Scientist: The target is a DUF2528 family protein from Flavobacterium: MAIKKYTVEVTRVDEYQIEIDDAIYTDDVIEQWSESFYETEEDTRQEDFVKHLAKAMTSGGIKEGLEGFGYVKQKHDNMEAGNLLTQYTSQSKKVTEEEYSPGLFVNIINHDNDYDTEIFTNEK

The starting minibinder is: SLIEALLRAEGSGEQMKLLRRAKPEVLALTPEEIVEEVGVPEEERPAKVRMLRYYKALAKVMQ

Folding the sequences together gives this model.
């Protein structure tokens, strides 16, 4: 028999710095968000919320309107001129100021650019 | 209508645009009043009310 079987794990590491206006995203606002979208815990509402945002950017894409978050505006600090990854959608439509979620900003350190692989033996 | 579009446009830039443009009299309606006025089926109302509570809470802090 010439068929060989491999189990391969792929790890992708994305990294974001997220800024959030806590006058807008109070515990009450995030609790209401959790009723419809994803679970957050009482003691860590904002932390859980930003973790969900980062996860959504990785799984859904940084050029997309993300469920529960909308479009997230990229900060310009220390960015190369004219290379704002979230300014245009995946369909090349410019995101207007009114379409960005208020008080949410991201600095994209790594997105879809840092991969590693590992092979595992299927012994059982 | 604007209310119907908001109910369908979960988490998109269209939602944020609609929320920012909503008139005060529309924002004064409770989530329960909204689902009744739009005619949301009874089985869908709990989920829609929860979603609208979030958007109204967000709209309140944006003012």
């Amino acid at each position: 028999m010439a068929i060989k079987k491999y189990t391969v794990e792929v790890t992708r590491v994305d990294e974001y710095q997220i800024e959030i206006d806590d006058a807008i995203y109070t515990d009450d606002v995030i609790e209401q968000w959790s009723e419809s979208f994803y679970e957050t815990e009482e003691d860590t509402r904002q932390e859980d919320f930003v973790k969900h945002l980062a996860k959504a950017m990785t799984s859904g894409g940084i050029k997309e309107g993300l469920e529960g978050f909308g479009y997230v505006k990229q900060k310009h600090d220390n960015m190369e001129a004219g290379n704002l990854l979230t300014q245009y959608t995946s369909q090349s439509k410019k995101v207007t100021e009114e379409e960005y979620s208020p008080g949410l900003f991201v600095n994209i350190i790594n997105h879809d650019n840092d991969y590693d692989t590992e092979i595992f033996t299927n012994e059982k | 209508s604007l209310i119907e579009a908001l109910l369908r446009a979960e988490g998109s830039g269209e939602q944020m645009k609609l929320l920012r443009r909503a008139k005060p009299e529309v924002l004064a309606l409770t989530p329960e009043e909204i689902v009744e006025e739009v005619g949301v089926p009874e089985e869908e109302r709990p989920a829609k009310v929860r979603m609208l509570r979030y958007y109204k809470a967000l709209a309140k802090v944006m003012q």

Colleague: Every structure and outcome here comes from a computed prediction rather than an assay.

Scientist: With R21V/L58N as the first step, would the binder hold the target more firmly?

Colleague: No, less firmly, by prediction, so the start remains our reference, the best design so far. Binder Arg21 forms a salt bridge with target Glu98, which valine cannot do, and binder Leu58 grazes target Ile24 and Val29. The variant has no reliable pose, so its contacts are unknown.

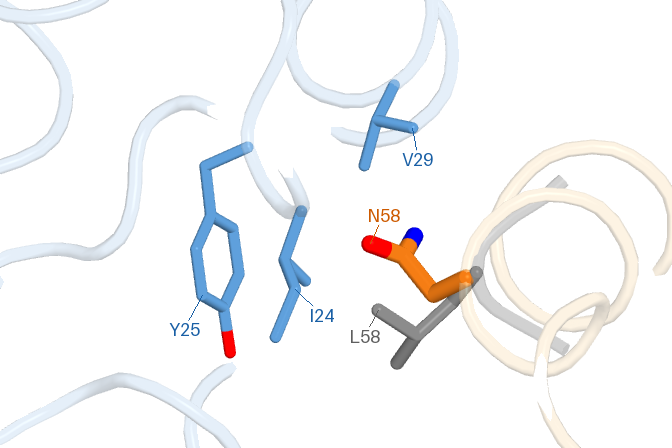
L58N laid onto the earlier pose near target Ile24, Tyr25 and Val29, with the old side chain gray, the new one orange and target residues blue. Dashes in these pictures mark polar contacts in a single prediction; some don't hold up in repeat predictions, and the text doesn't count them.

Scientist: How does G11Q/K17R/R53N affect the favourability of binding?

Colleague: It is predicted to be about the same, so the reference stays. Binder position 11 loses its backbone hydrogen bond to target Gly70, while position 17 trades packing on target Glu99 for packing and a backbone bond with Glu98. These may cancel out. Binder position 53 skims target Gln32 either way.

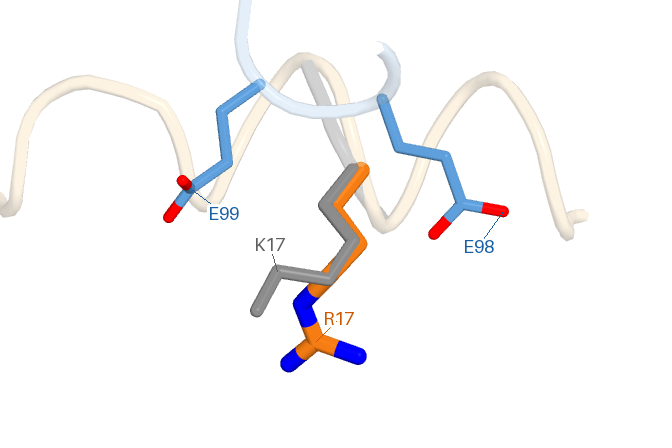
K17R beside target Glu98 and Glu99.

Scientist: Would you expect Y54F/V61N to destabilise the complex?

Colleague: No, it is predicted to be greatly stabilised, and this becomes the reference. Binder Phe54 keeps tyrosine's contacts with target Val29, Gln32, Trp33 and Phe37, a largely nonpolar patch that may prefer a ring without a hydroxyl. Binder Asn61 still rests on target Ile24 and adds a hydrogen bond to its backbone. Binder Met16 and Leu58 also gain packing on target Tyr100 and Tyr25, respectively. Either swap could be responsible.

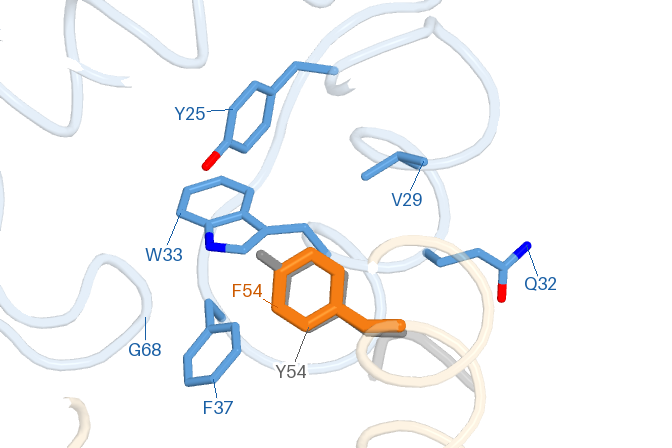
Y54F among target Val29, Gln32, Trp33 and Phe37.

Scientist: After F54Y/A57G/L58R, does the binder bind more or less avidly?

Colleague: Far less avidly, the prediction suggests, with no dependable pose. In the reference, binder Ala57 sits against target Val29, and binder Leu58 against target Tyr25. Glycine removes a methyl and may loosen the helix, while arginine brings charge to a nonpolar contact. The restored tyrosine allows a pose in the starting design, so it seems an incomplete explanation.

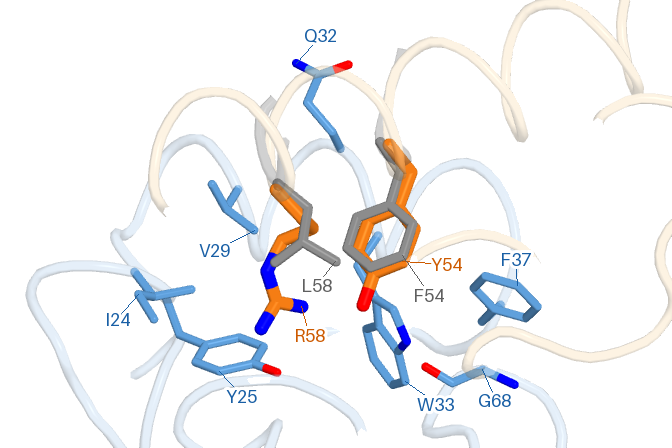
F54Y/L58R laid onto the earlier pose near target Tyr25, Val29, Trp33 and Phe37.

Scientist: Does binding rise after M16H/K17N/N61L?

Colleague: No, predicted binding falls sharply, and the binder's placement becomes uncertain. Binder Met16 lies along target Glu99, Tyr100 and Ser101, where a rigid histidine may fit poorly. The other swaps remove the charge that pairs binder Lys17 with target Glu99, and the amide of binder Asn61 beside target Ile24.

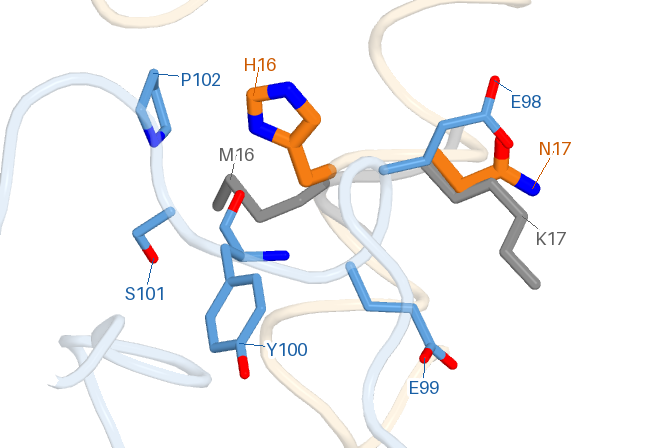
M16H/K17N laid onto the earlier pose along target Glu98 to Pro102.

Scientist: Is A47V/R50E/M51A likely to harm binding?

Colleague: Yes, it is predicted to be very harmful, leaving no trustworthy pose. Binder Arg50 hydrogen-bonds to the backbone of target Glu35; glutamate cannot donate that bond and may be repelled. Binder Ala47 brushes target Ser36, and binder Met51 bonds to that serine through its backbone, so their side chains' roles are less clear.

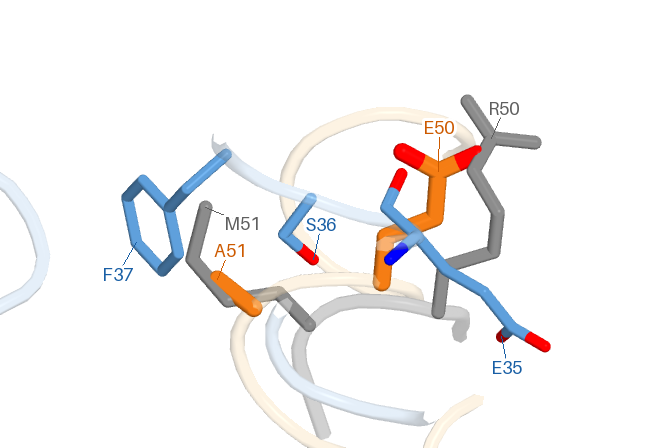
R50E/M51A beside target Glu35, Ser36 and Phe37.

Scientist: With A5E/L19F, would the binder hold on more firmly?

Colleague: Yes, far more firmly in the prediction, making this the reference. Neither position, in the binder's first and second helices, touches the target steadily before or after. Elsewhere, binder Met51 gains packing on target Ser36, and binder Asn61 a hydrogen bond to target Thr26. The helices may settle differently, but direct contacts do not explain the gain.

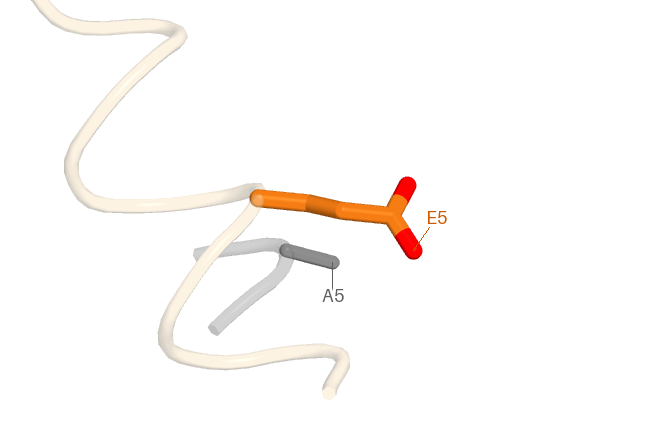
A5E, with no target residue close enough to draw.

Scientist: What does G13A/R21W do to the favourability of binding?

Colleague: It goes down, as computed. Binder Ala13 packs against target Gly70 and Tyr71, which glycine only skims, but binder Trp21 gives up the salt bridge to target Glu98. Among other shifts, binder Arg20 moves a hydrogen bond from the backbone of target Glu98 to that of Glu97. The lost charge pair may outweigh the new packing.

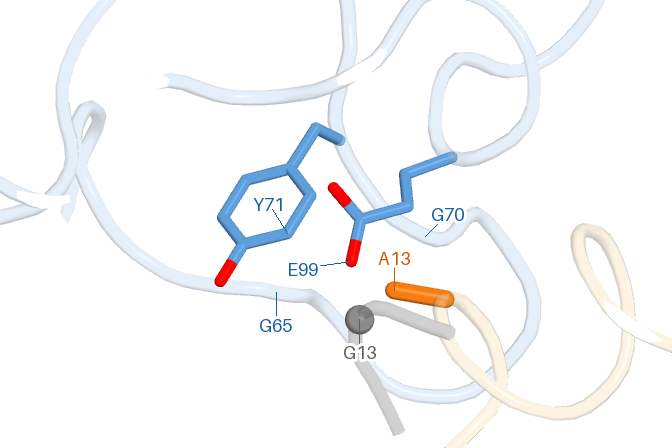
G13A near target Gly65, Gly70, Tyr71 and Glu99.

Scientist: Would M16A/A47G/A57E destabilise the complex?

Colleague: Yes, severe destabilisation is predicted, without a clear pose. Binder Met16 spans target Glu99 to Pro102, probably beyond alanine's reach. In the binder's fourth helix, Glu57 would put charge against target Val29, and Gly47 may weaken the helix near target Ser36.

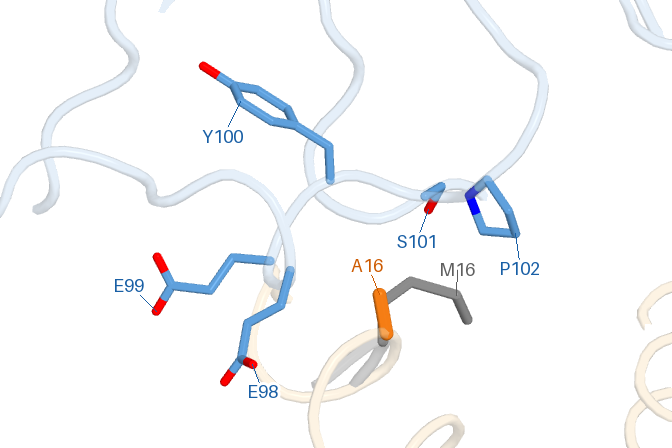
M16A beside target Glu98 to Pro102.

Scientist: After E14Y/L58V, is binding more or less avid?

Colleague: Much less avid, as modelled, even though binder Tyr14 removes a like charge near target Glu99. It makes no lasting contact itself, and binder Val58 grazes the same target residues as leucine. Binder Met16 loses packing on target Glu99 and Ser101, so the harm may be indirect; the swapped residues' own contacts do not explain it.

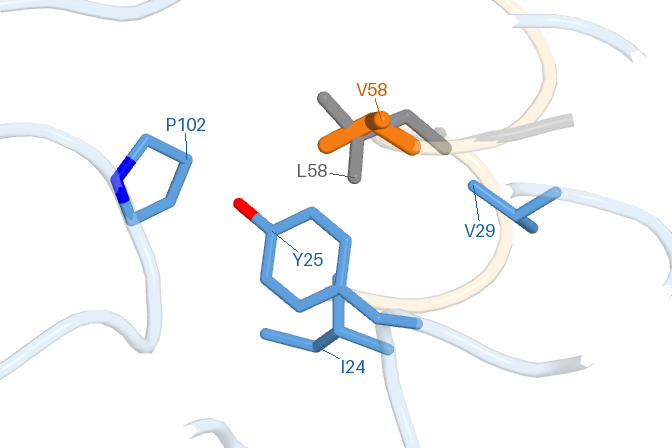
L58V near target Ile24, Tyr25, Val29 and Pro102.

Scientist: Does binding rise with M16L/R20E?

Colleague: No, computed binding falls steeply. Of methionine's contacts, binder Leu16 keeps only target Ser101. Binder Arg20 hydrogen-bonds to the backbones of target Glu98 and Tyr100, whereas glutamate finds no steady partner, plausibly repelled by this acidic stretch. The salt bridge from binder Arg21 goes too, although binder Lys17 gains one with target Glu99.

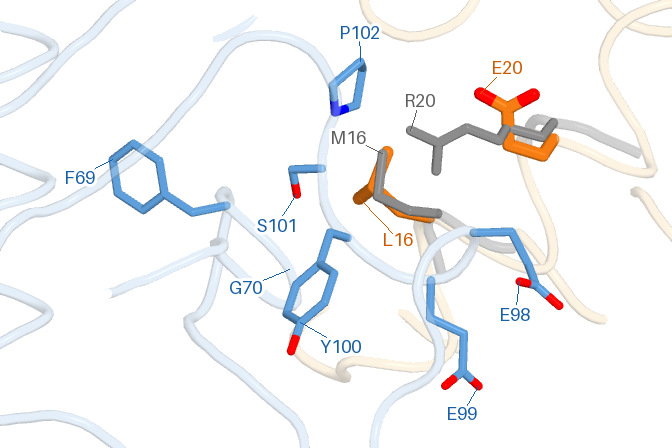
M16L/R20E near target Phe69 and Glu98 to Pro102.

Scientist: Is E14Q/L58Q likely to be harmful?

Colleague: Yes, very harmful by prediction, and no pose is convincing. Binder Gln14 removes the charge near target Glu99, while binder Gln58 puts a polar group where leucine lightly meets target Ile24, Tyr25, Val29 and Pro102. Leucine may matter more than those light contacts suggest, though this step cannot separate the swaps.

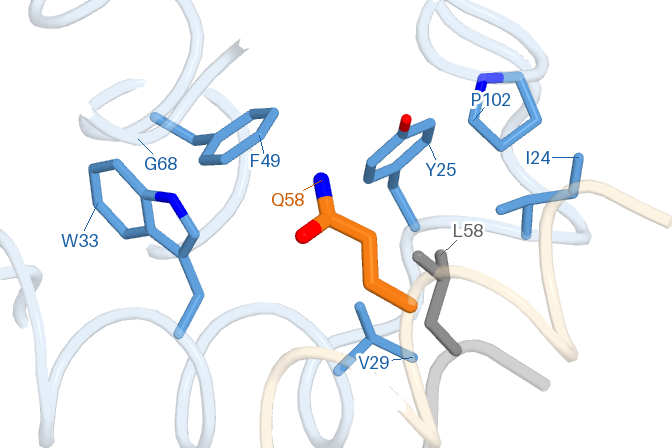
L58Q laid onto the earlier pose near target Ile24, Tyr25, Val29 and Pro102.

Scientist: Would A57G/L58E give a firmer hold?

Colleague: No, a far weaker one is expected, with the pose unresolved. Binder Ala57 loses the methyl that meets target Val29, and binder Leu58 becomes an acid amid mostly nonpolar target residues. Burying that charge would probably be costly.

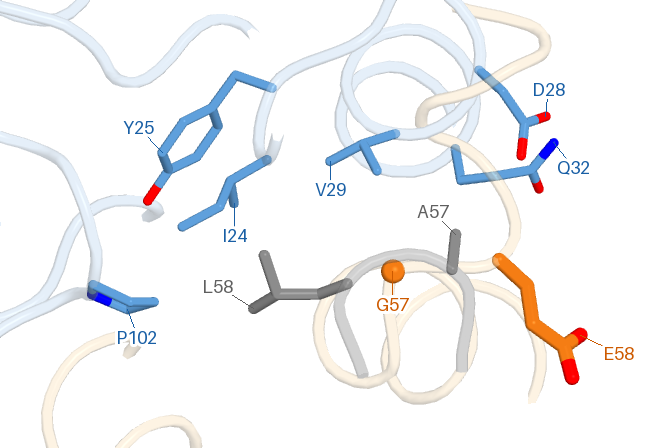
A57G/L58E laid onto the earlier pose near target Ile24, Tyr25, Asp28 and Val29.

Scientist: How is the favourability of binding affected by R20I/F54V?

Colleague: It drops greatly in the prediction, which cannot place the binder reliably. Isoleucine cannot replace the hydrogen bonds from binder Arg20 to target Glu98 and Tyr100. Valine may be too short to fill the space binder Phe54 occupies against target Val29, Gln32 and Trp33.

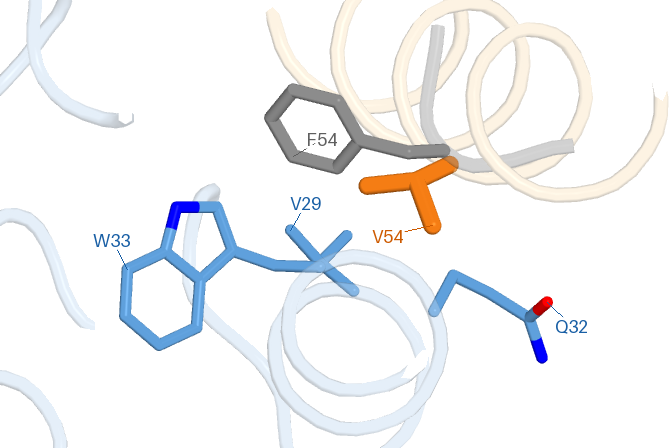
F54V laid onto the earlier pose near target Val29, Gln32 and Trp33.

Scientist: Would you expect K17Y/R53L/N61F to destabilise the complex?

Colleague: Yes, strongly, as modelled, and no credible pose emerges. Binder Asn61 hydrogen-bonds with target Ile24 and Thr26, which a phenyl ring cannot do. Binder Tyr17 removes a positive charge beside target Glu98 and Glu99. Binder Arg53 only brushes target Gln32, so its loss may matter less.

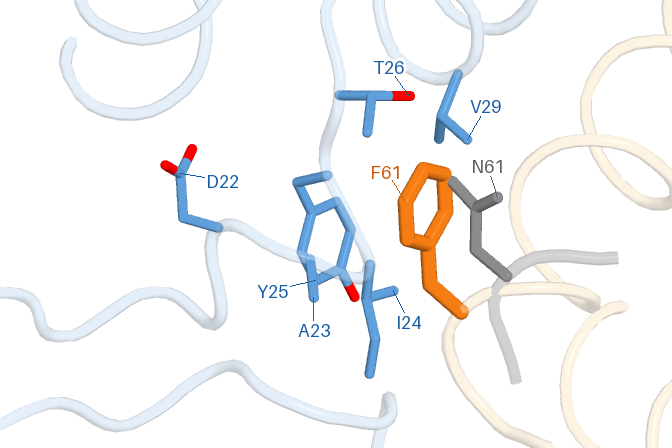
N61F laid onto the earlier pose near target Ile24, Tyr25 and Thr26.

Scientist: After M16Y/M51N, does it bind more or less avidly?

Colleague: Far less avidly, by prediction, with its position in doubt. Binder Met16 fits along target Glu99 to Pro102, and binder Met51 against target Ser36 and Phe37. A bulky ring and a short polar amide may both be poor substitutes for flexible nonpolar chains.

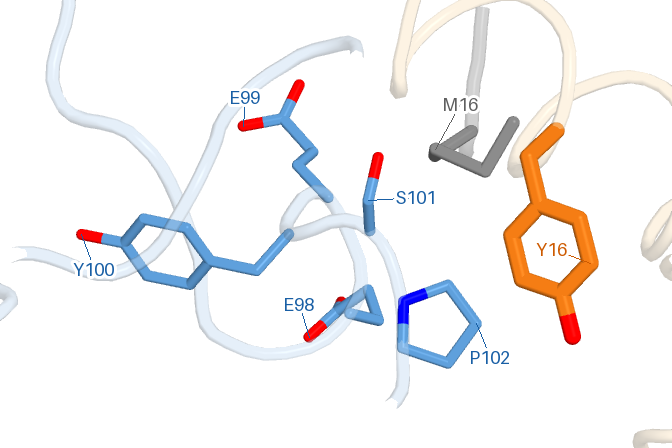
M16Y beside target Glu98 to Pro102.

Scientist: Does binding rise after Q15K/K23M/F54L?

Colleague: Yes, predicted binding rises, and this becomes the reference. Binder Leu54 keeps target Val29, Gln32 and Trp33 and adds Gly68 and Phe69. Binder Met16 and Leu58 also reach target Phe69, though some contacts go, including the hydrogen bond from binder Arg50 to target Glu35. Leucine may permit closer seating. Binder positions 15 and 23 make no steady contact before or after, but could contribute indirectly.

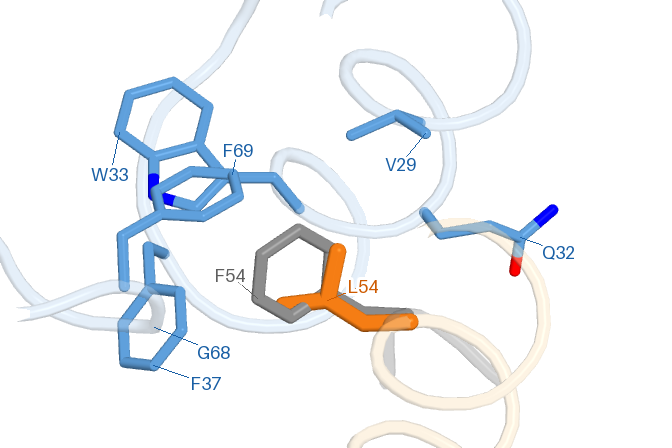
F54L among target Val29, Gln32, Trp33, Gly68 and Phe69.

Scientist: Is S12M/G13N/M16D likely to harm binding?

Colleague: Yes, great harm is predicted, with no settled pose. Binder Ser12 nestles against target Gly65 and Gly70 and hydrogen-bonds to the backbone of Leu66, with binder Gly13 close by, so larger residues may crowd that target loop. Binder Asp16 would replace packing on target Phe69, Glu99 and Pro102 with a charge that Glu99 may repel.

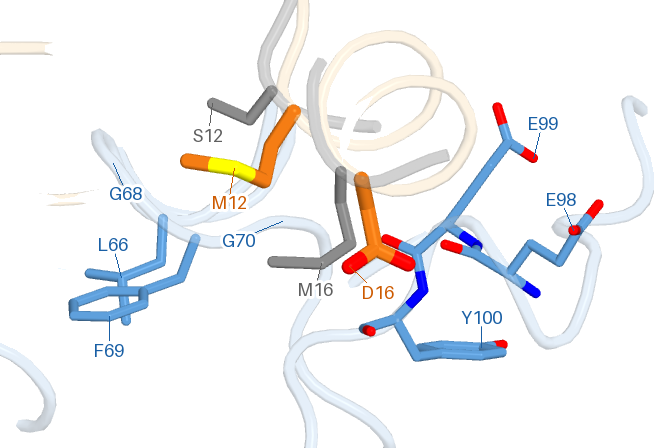
S12M/M16D laid onto the earlier pose near target Leu66, Phe69, Gly70 and Glu99.

Scientist: Which design comes out best?

Colleague: The one carrying A5E/Q15K/L19F/K23M/Y54L/V61N, predicted to bind far better than the start, with a confidently modelled interface: SLIEELLRAEGSGEKMKLFRRAMPEVLALTPEEIVEEVGVPEEERPAKVRMLRLYKALAKNMQ

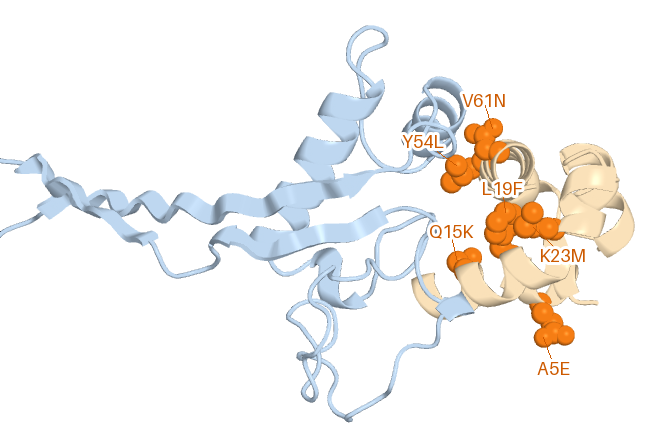
The final complex, with the target pale blue, the binder pale orange and side chains that differ from the start as orange spheres.

Scientist: So what does this target want from a binder?

Colleague: On the binder's second helix, the predictions favour Arg20 for hydrogen bonds to the backbones of target Glu98 and Tyr100, and Arg21 for a salt bridge to target Glu98. They also favour flexible, nonpolar Met16 against target Phe69, Glu99 and Pro102, and small residues at binder positions 12 and 13 beside the target's glycine-rich loop.

On the binder's fourth helix, they favour Leu54, or phenylalanine, against target Val29 and Trp33, with nonpolar binder Met51, Ala57 and Leu58 around it. Binder Asn61 supplies hydrogen bonds to target Ile24 and Thr26.

They disfavour acids at binder positions 16, 20, 50, 57 and 58, large nonpolar residues at 61, and every tested replacement of Met16 or Leu58. Since each step combines swaps, these preferences for single positions remain inferences.